# Substitutions in a minibinder against a Vibrio DUF1090 protein

The target is a DUF1090 domain-containing protein from Vibrio.

Target sequence: MKAVICGAVLTMAISLPTVAQEELKGCDAKAFALEQQIEYATVQGNQKRIVGLKRALAAIEDECSEEDLREKLQAEVEQKAQKVKARELELAEAQTSGSSDKIEKKRRKLDEAQKELLDAKRELEWNYGQ

Starting binder sequence: SEELEAFLRDYEAQIVKSFEEGGRQIIIIQLTDRETGQIRYFRALAEVPLEEVLEQIMETVLAEERRRLQ

Structure prediction before any mutation:
């Protein structure tokens, strides 16, 4: 009785991870989103919307720069941070002299401003973060 | 994968455009957060298996979420 030994050498190829995708961000994402909206408006036959969207797209192509968009998003974070500061002062004042209803109202306003600040920070990080 | 399936229950992924650039076929994937409605766009090579592309998208998104929770 013959024993047949079939030896197979399995060569495992170790490959480095390949980046297969890239997120559209900043000015490129804005332009693409407008192009998609133009296609949708065209299917709907909404001519007024098509004209407005094409005007907006032309403005992006002419005027959008990554530096200006980053600076705009940074300015929005600063504006929301200043709003949070204002709401903190209003809450502190209510805590020294106001009713419990007034304190609760100012706390809700502060919570809203804090969410707005968090959203602005996320937008900046999403587009221009590391 | 089961992780990818769970991700796609929270996010909708849809190929919304395909075009040629520099002799290579490109797809654009729209990712929608089902809870918030936020939309993000990704470009990818059509020649790469879609599941591999979606896994890379998932890893990018989940890594960002982990950083925000710190």
């Amino acid at each position: 009785m013959k024993a047949v030994i079939c030896g197979a050498v399995l060569t495992m190829a170790i490959s480095l991870p390949t980046v297969a995708q890239e997120e559209l961000k900043g000015c490129d994402a804005k332009a693409f989103a407008l192009e998609q909206q133009i296609e949708y408006a065209t299917v709907q036959g909404n001519q007024k919307r098509i004209v407005g969207l094409k005007r907006a797209l032309a403005a992006i192509e002419d005027e959008c720069s990554e530096e200006d968009l980053r600076e705009k998003l940074q300015a929005e974070v600063e504006q929301k941070a200043q709003k949070v500061k204002a709401r903190e002062l209003e809450l502190a004042e209510a805590q020294t002299s106001g009713s419990s209803d007034k304190i609760e109202k100012k706390r809700r306003k502060l919570d809203e401003a804090q969410k707005e600040l968090l959203d602005a920070k996320r937008e900046l990080e999403w587009n221009y973060g590391q | 994968s089961e992780e990818l399936e769970a991700f796609l229950r929270d996010y909708e992924a849809q190929i919304v455009k395909s075009f040629e650039e520099g002799g290579r076929q490109i797809i654009i994937i729209q990712l929608t957060d089902r809870e918030t409605g936020q939309i993000r766009y990704f470009r990818a090579l059509a020649e790469v298996p879609l599941e591999e592309v979606l896994e890379q998208i998932m890893e990018t998104v989940l890594a960002e979420e982990r950083r925000r929770l710190q």

Every structure and outcome here is a computed prediction, unconfirmed by experiment.

## Threonine 36 to serine, glutamate 64 to serine, glutamate 65 to aspartate

Do these substitutions make the binder a weaker or stronger partner? Far stronger, the prediction suggests. Binder Glu64 sits near target Glu23, so serine plausibly relieves charge repulsion, though no substitution is tested alone. The binder shifts, its Asp33 forming a salt bridge with target Arg122 and its Gln38 hydrogen bonding to the backbone of target Asp119. All three substitutions enter the parent sequence, the best design so far and the basis for each comparison.

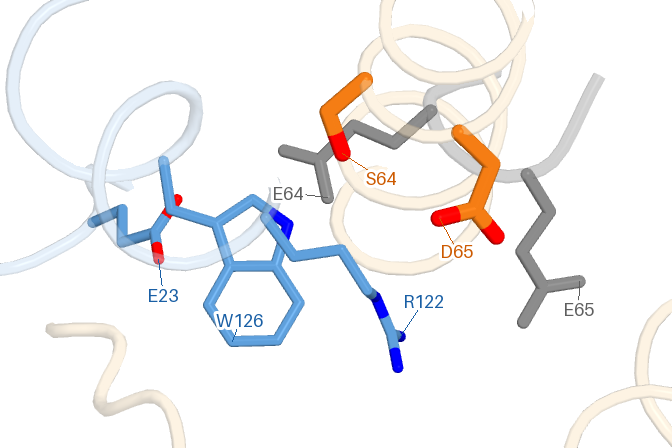
Glutamate 64 to serine and glutamate 65 to aspartate, with old side chains gray, new ones orange, and target Glu23, Arg122 and Trp126 blue. Throughout, dashed lines are the polar contacts of just the one model drawn; only those that persist from model to model count as bonds in the text.

## Arginine 40 to methionine

Is predicted binding up, down or flat? Down, so arginine stays. Methionine still lies against target Trp126 but cannot form the salt bridge to target Glu23. Other binder residues close in on Trp126, while binder Gln38 loses its contacts.

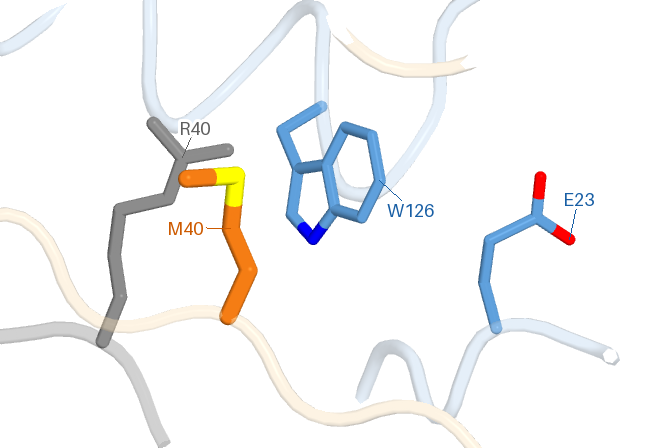
Arginine 40 to methionine, beside target Glu23 and Trp126.

## Tyrosine 11 to tryptophan, arginine 40 to valine, glutamine 56 to tyrosine

How would this trio change engagement with the target? It greatly weakens modelled engagement, leaving no reliable pose. Valine forfeits the charge pairing with target Glu23, and tyrosine replaces an amide that hydrogen bonds to the backbone of target Thr18 and Ala20. Either loss could contribute.

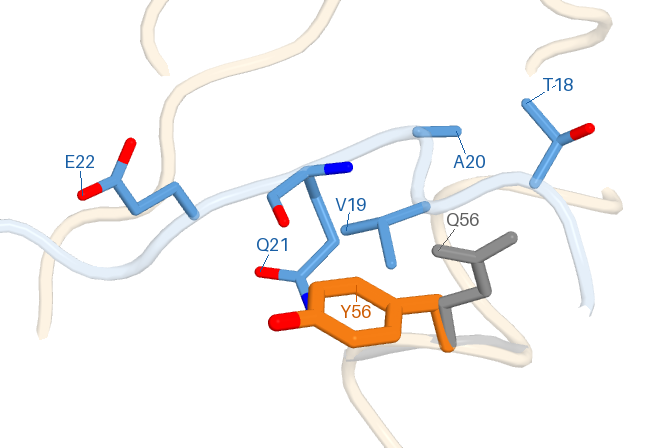
Glutamine 56 to tyrosine, overlaid on the parent pose near target Thr18 through Glu22.

## Serine 36 to threonine, threonine 60 to serine

Is this design a weaker or stronger partner? Much weaker, by prediction. Binder position 60 loses its hydrogen bond to target Gln21, and loop position 36 stops brushing the target. The binder shifts, breaking its links to target Asp119 and Arg122.

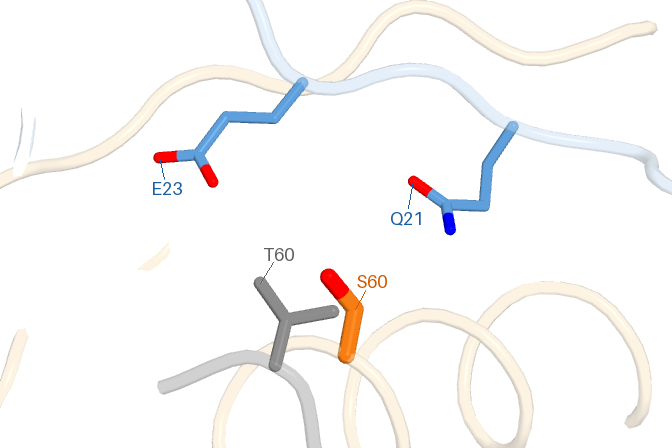
Threonine 60 to serine, beside target Gln21 and Glu23.

## Lysine 17 to histidine, phenylalanine 42 to isoleucine, glutamine 56 to valine

Up, down or flat: where does computed binding go? Far down, with no dependable placement. In the parent sequence, Lys17 rests on target Phe32 and Phe42 on target Glu23. Both contacts may suffer, and valine cannot supply glutamine's side-chain hydrogen bonds.

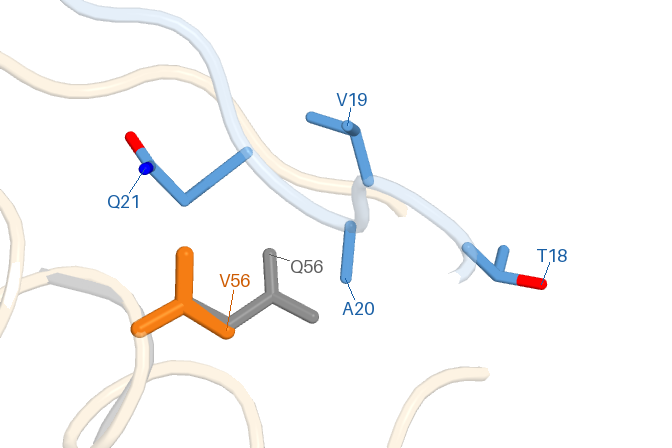
Glutamine 56 to valine, overlaid on the parent pose near target Thr18 through Gln21.

## Aspartate 33 to glycine, glutamate 35 to arginine, phenylalanine 42 to tyrosine

What would these substitutions do to engagement? They sharply weaken it in the prediction, and the pose becomes uncertain. Glycine removes the salt bridge partner of target Arg122, arginine puts positive charge near target Lys115, and tyrosine alters the ring beside target Glu23.

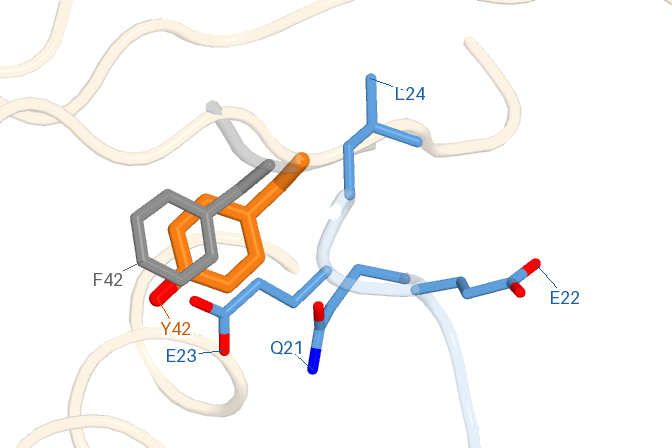
Phenylalanine 42 to tyrosine, with target Gln21 through Leu24.

## Phenylalanine 42 to tyrosine

Does this substitution alone give a weaker or stronger partner? A far weaker one is predicted, with no trustworthy pose. One added hydroxyl is enough, so it could also account for the preceding result. The space beside target Glu23 may not tolerate a longer, more polar side chain.

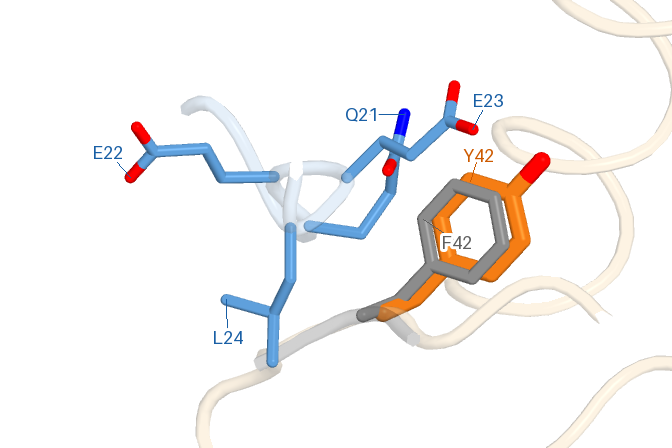
Phenylalanine 42 to tyrosine alone, beside target Gln21 through Leu24.

## Valine 16 to histidine, phenylalanine 42 to serine, valine 53 to threonine

Does expected binding rise, fall or hold? It falls steeply, and the binder cannot be placed reliably. Binder Val16 normally lies against target Phe32 and Gln36, while binder Val53 only grazes the target. Making both more polar while removing the ring at 42 probably costs packing.

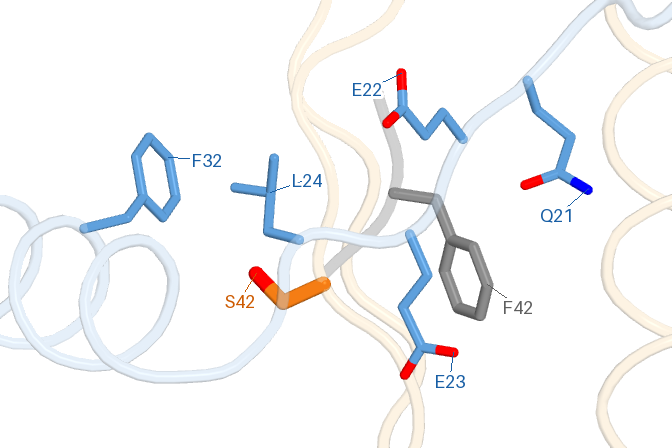
Phenylalanine 42 to serine, overlaid on the parent pose near target Gln21 through Leu24 and Phe32.

## Tyrosine 11 to arginine, isoleucine 28 to methionine

How would this pair change engagement? It strengthens predicted engagement, and both substitutions join the parent sequence. Binder Met28 keeps the contact with target Phe32 and also reaches target Leu24, suggesting that a longer, flexible chain suits this hydrophobic patch. Binder Arg11 makes no lasting contact, and the binder's Asp33 and Arg68 let go of target Arg122. Neither substitution can be credited alone.

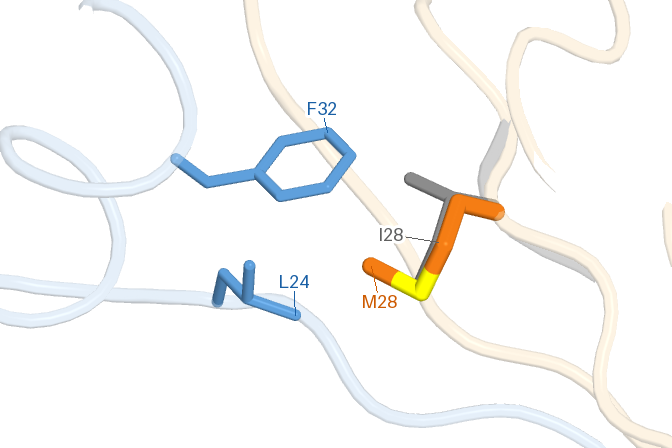
Isoleucine 28 to methionine, beside target Leu24 and Phe32.

## Arginine 67 to tyrosine

Is this binder a weaker or stronger partner? Weaker, as modelled, so arginine remains. Tyrosine on this helix still meets target Glu125 but lacks the charge for a salt bridge. Binder Gln38 also loses hydrogen bonds to target Asp119 and Glu123.

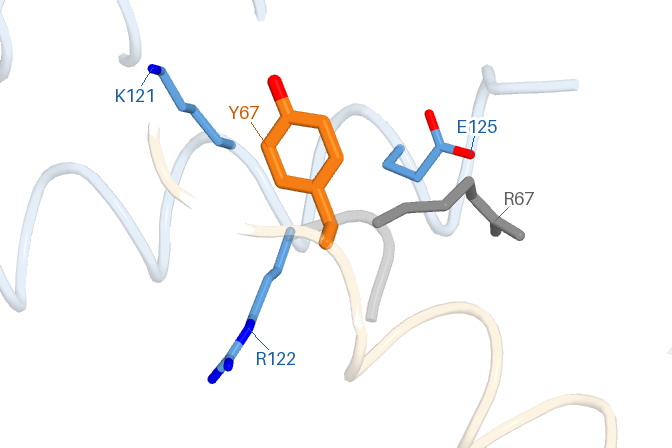
Arginine 67 to tyrosine near target Lys121, Arg122 and Glu125, with the old binder overlaid on the new pose.

## Serine 64 to glutamate, arginine 68 to glutamate

Is predicted binding up, down or flat? Far down, with the pose unresolved. Both binder positions skim target Glu125, and glutamate at 64 lies near target Glu23 in the starting design. Repulsion between acids is a likely cause.

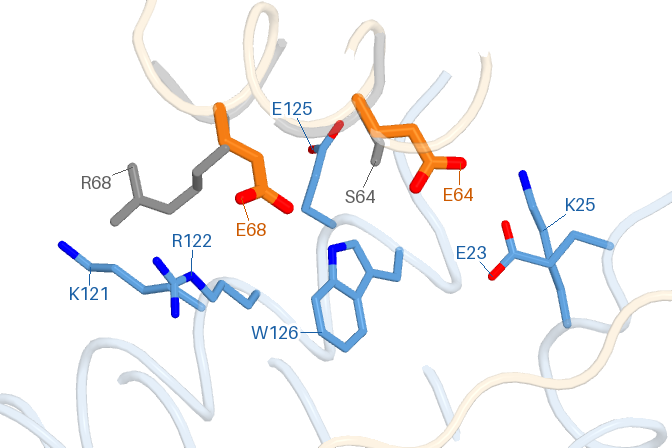
Serine 64 to glutamate and arginine 68 to glutamate, overlaid on the parent pose near target Glu23, Arg122, Glu125 and Trp126.

## Arginine 43 to tyrosine, serine 64 to arginine

How would engagement respond to these substitutions? It weakens greatly in the model, which finds no convincing arrangement. Binder Arg43 pairs backbones with target Glu22 and rests against target Leu24. Tyrosine might disturb that pairing, or arginine might crowd position 64.

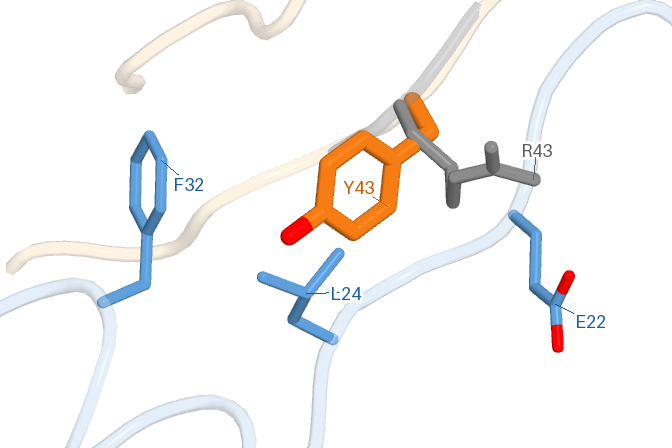
Arginine 43 to tyrosine, overlaid on the parent pose near target Glu22, Leu24 and Phe32.

## Phenylalanine 42 to proline, valine 53 to methionine, threonine 60 to serine

Is this design a weaker or stronger partner? Far weaker, the computation suggests, and without a settled pose. Proline probably distorts the binder strand that pairs with the target, while serine again puts the hydrogen bond to target Gln21 at risk.

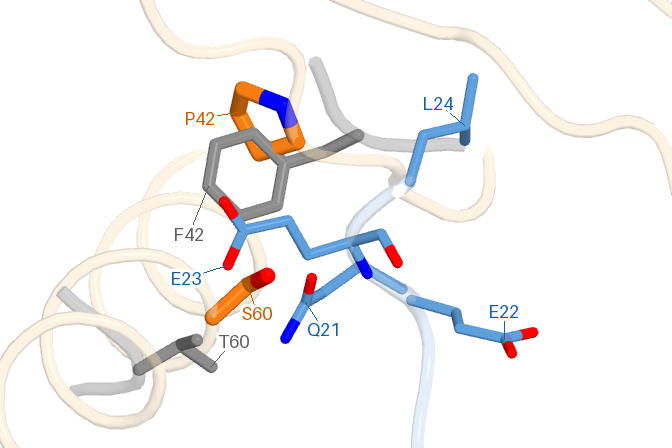
Phenylalanine 42 to proline and threonine 60 to serine, overlaid on the parent pose near target Gln21 through Leu24.

## Arginine 40 to lysine, serine 64 to asparagine

Up, down or flat: how does modelled binding move? Sharply down. Lysine keeps the positive charge yet loses the salt bridge to target Glu23, so arginine's reach and shape may matter. Asparagine, now against target Trp126, may share the blame, and binder Gln38 parts from target Asp119.

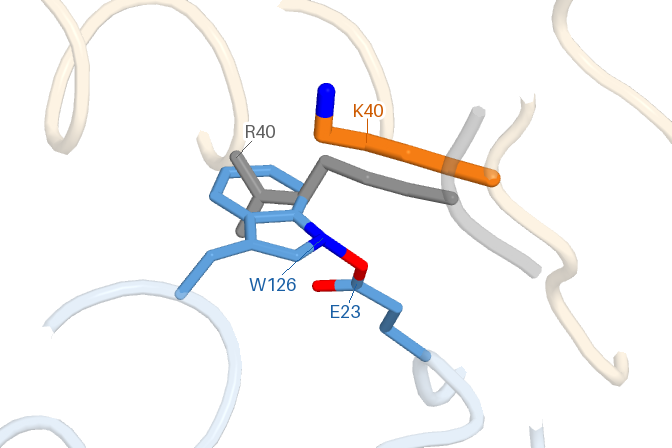
Arginine 40 to lysine, beside target Glu23 and Trp126.

## Methionine 28 to valine, arginine 43 to asparagine, valine 53 to threonine

What would this trio do to engagement? It severely weakens computed engagement, leaving the placement in doubt. Shorter side chains at binder positions 28 and 43 probably cover less of target Glu22, Leu24 and Phe32.

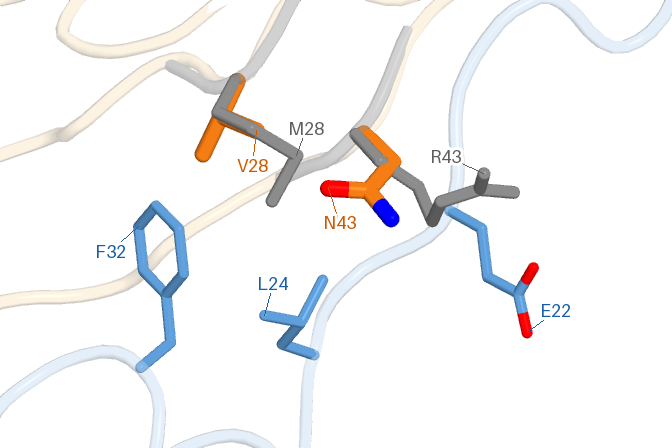
Arginine 43 to asparagine and methionine 28 to valine, overlaid on the parent pose near target Glu22, Leu24 and Phe32.

## Tyrosine 41 to valine, alanine 44 to leucine

Does this pair make a weaker or stronger partner? Much weaker by prediction, with no reliable complex. Binder Tyr41 spans target Leu24, Phe32, Ala33 and Gln36, an area valine is unlikely to cover. Leucine may also crowd target Gln21.

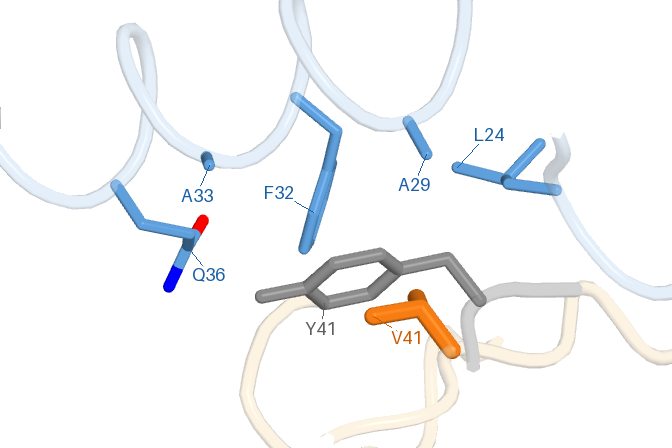
Tyrosine 41 to valine, with target Leu24, Ala29, Phe32, Ala33 and Gln36.

## Arginine 68 to alanine

Is expected binding up, down or flat? Up, and the substitution is kept. Arginine only grazes target Glu125, whereas alanine nestles against both it and target Arg122. Removing a bulky positive group plausibly lets Arg122 form its new salt bridge with binder Asp65, offsetting a lost hydrogen bond between binder Gln38 and target Glu123.

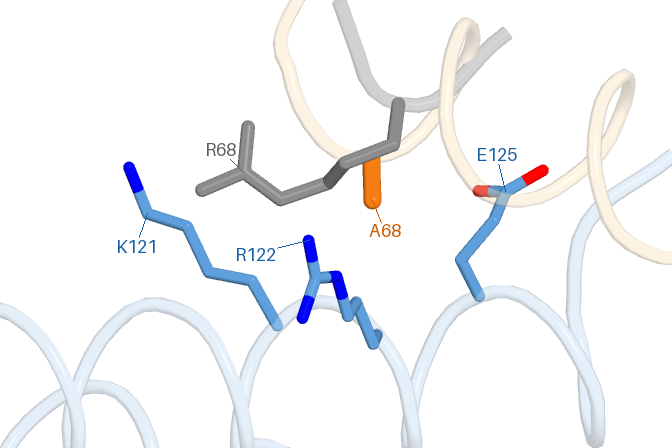
Arginine 68 to alanine, beside target Lys121, Arg122 and Glu125.

## What does this target want from a binder?

The best design, predicted to bind far better than the start, carries Arg11, Met28, Ser36, Ser64, Asp65 and Ala68.

Final binder sequence: SEELEAFLRDREAQIVKSFEEGGRQIIMIQLTDRESGQIRYFRALAEVPLEEVLEQIMETVLASDRRALQ

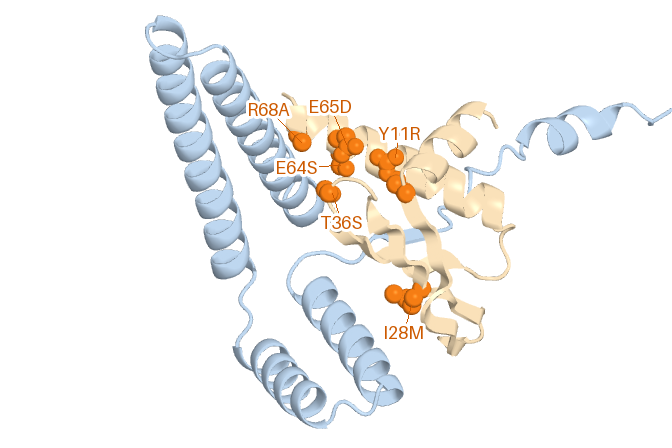
The final complex, with the target pale blue, the binder pale orange and side chains that differ from the start as orange spheres.

The predictions favor a binder strand whose Tyr41, Arg43 and Leu45 pair with the backbone of target Leu24, Glu22 and Ala20. Hydrophobic surfaces from binder Val16, Met28 and Tyr41 cover the patch around target Phe32, while polar Gln38, Gln56 and Thr60 on the binder supply hydrogen bonds.

Single substitutions give the clearest support for binder Phe42, for arginines at 40 and 67 facing target Glu23 and Glu125, and for alanine at 68 near target Arg122. Combined substitutions suggest, less firmly, keeping binder position 64 small and uncharged. The predictions disfavor adding acids near the target's glutamates, trimming side chains over its hydrophobic patch, and replacing binder Phe42, even with tyrosine.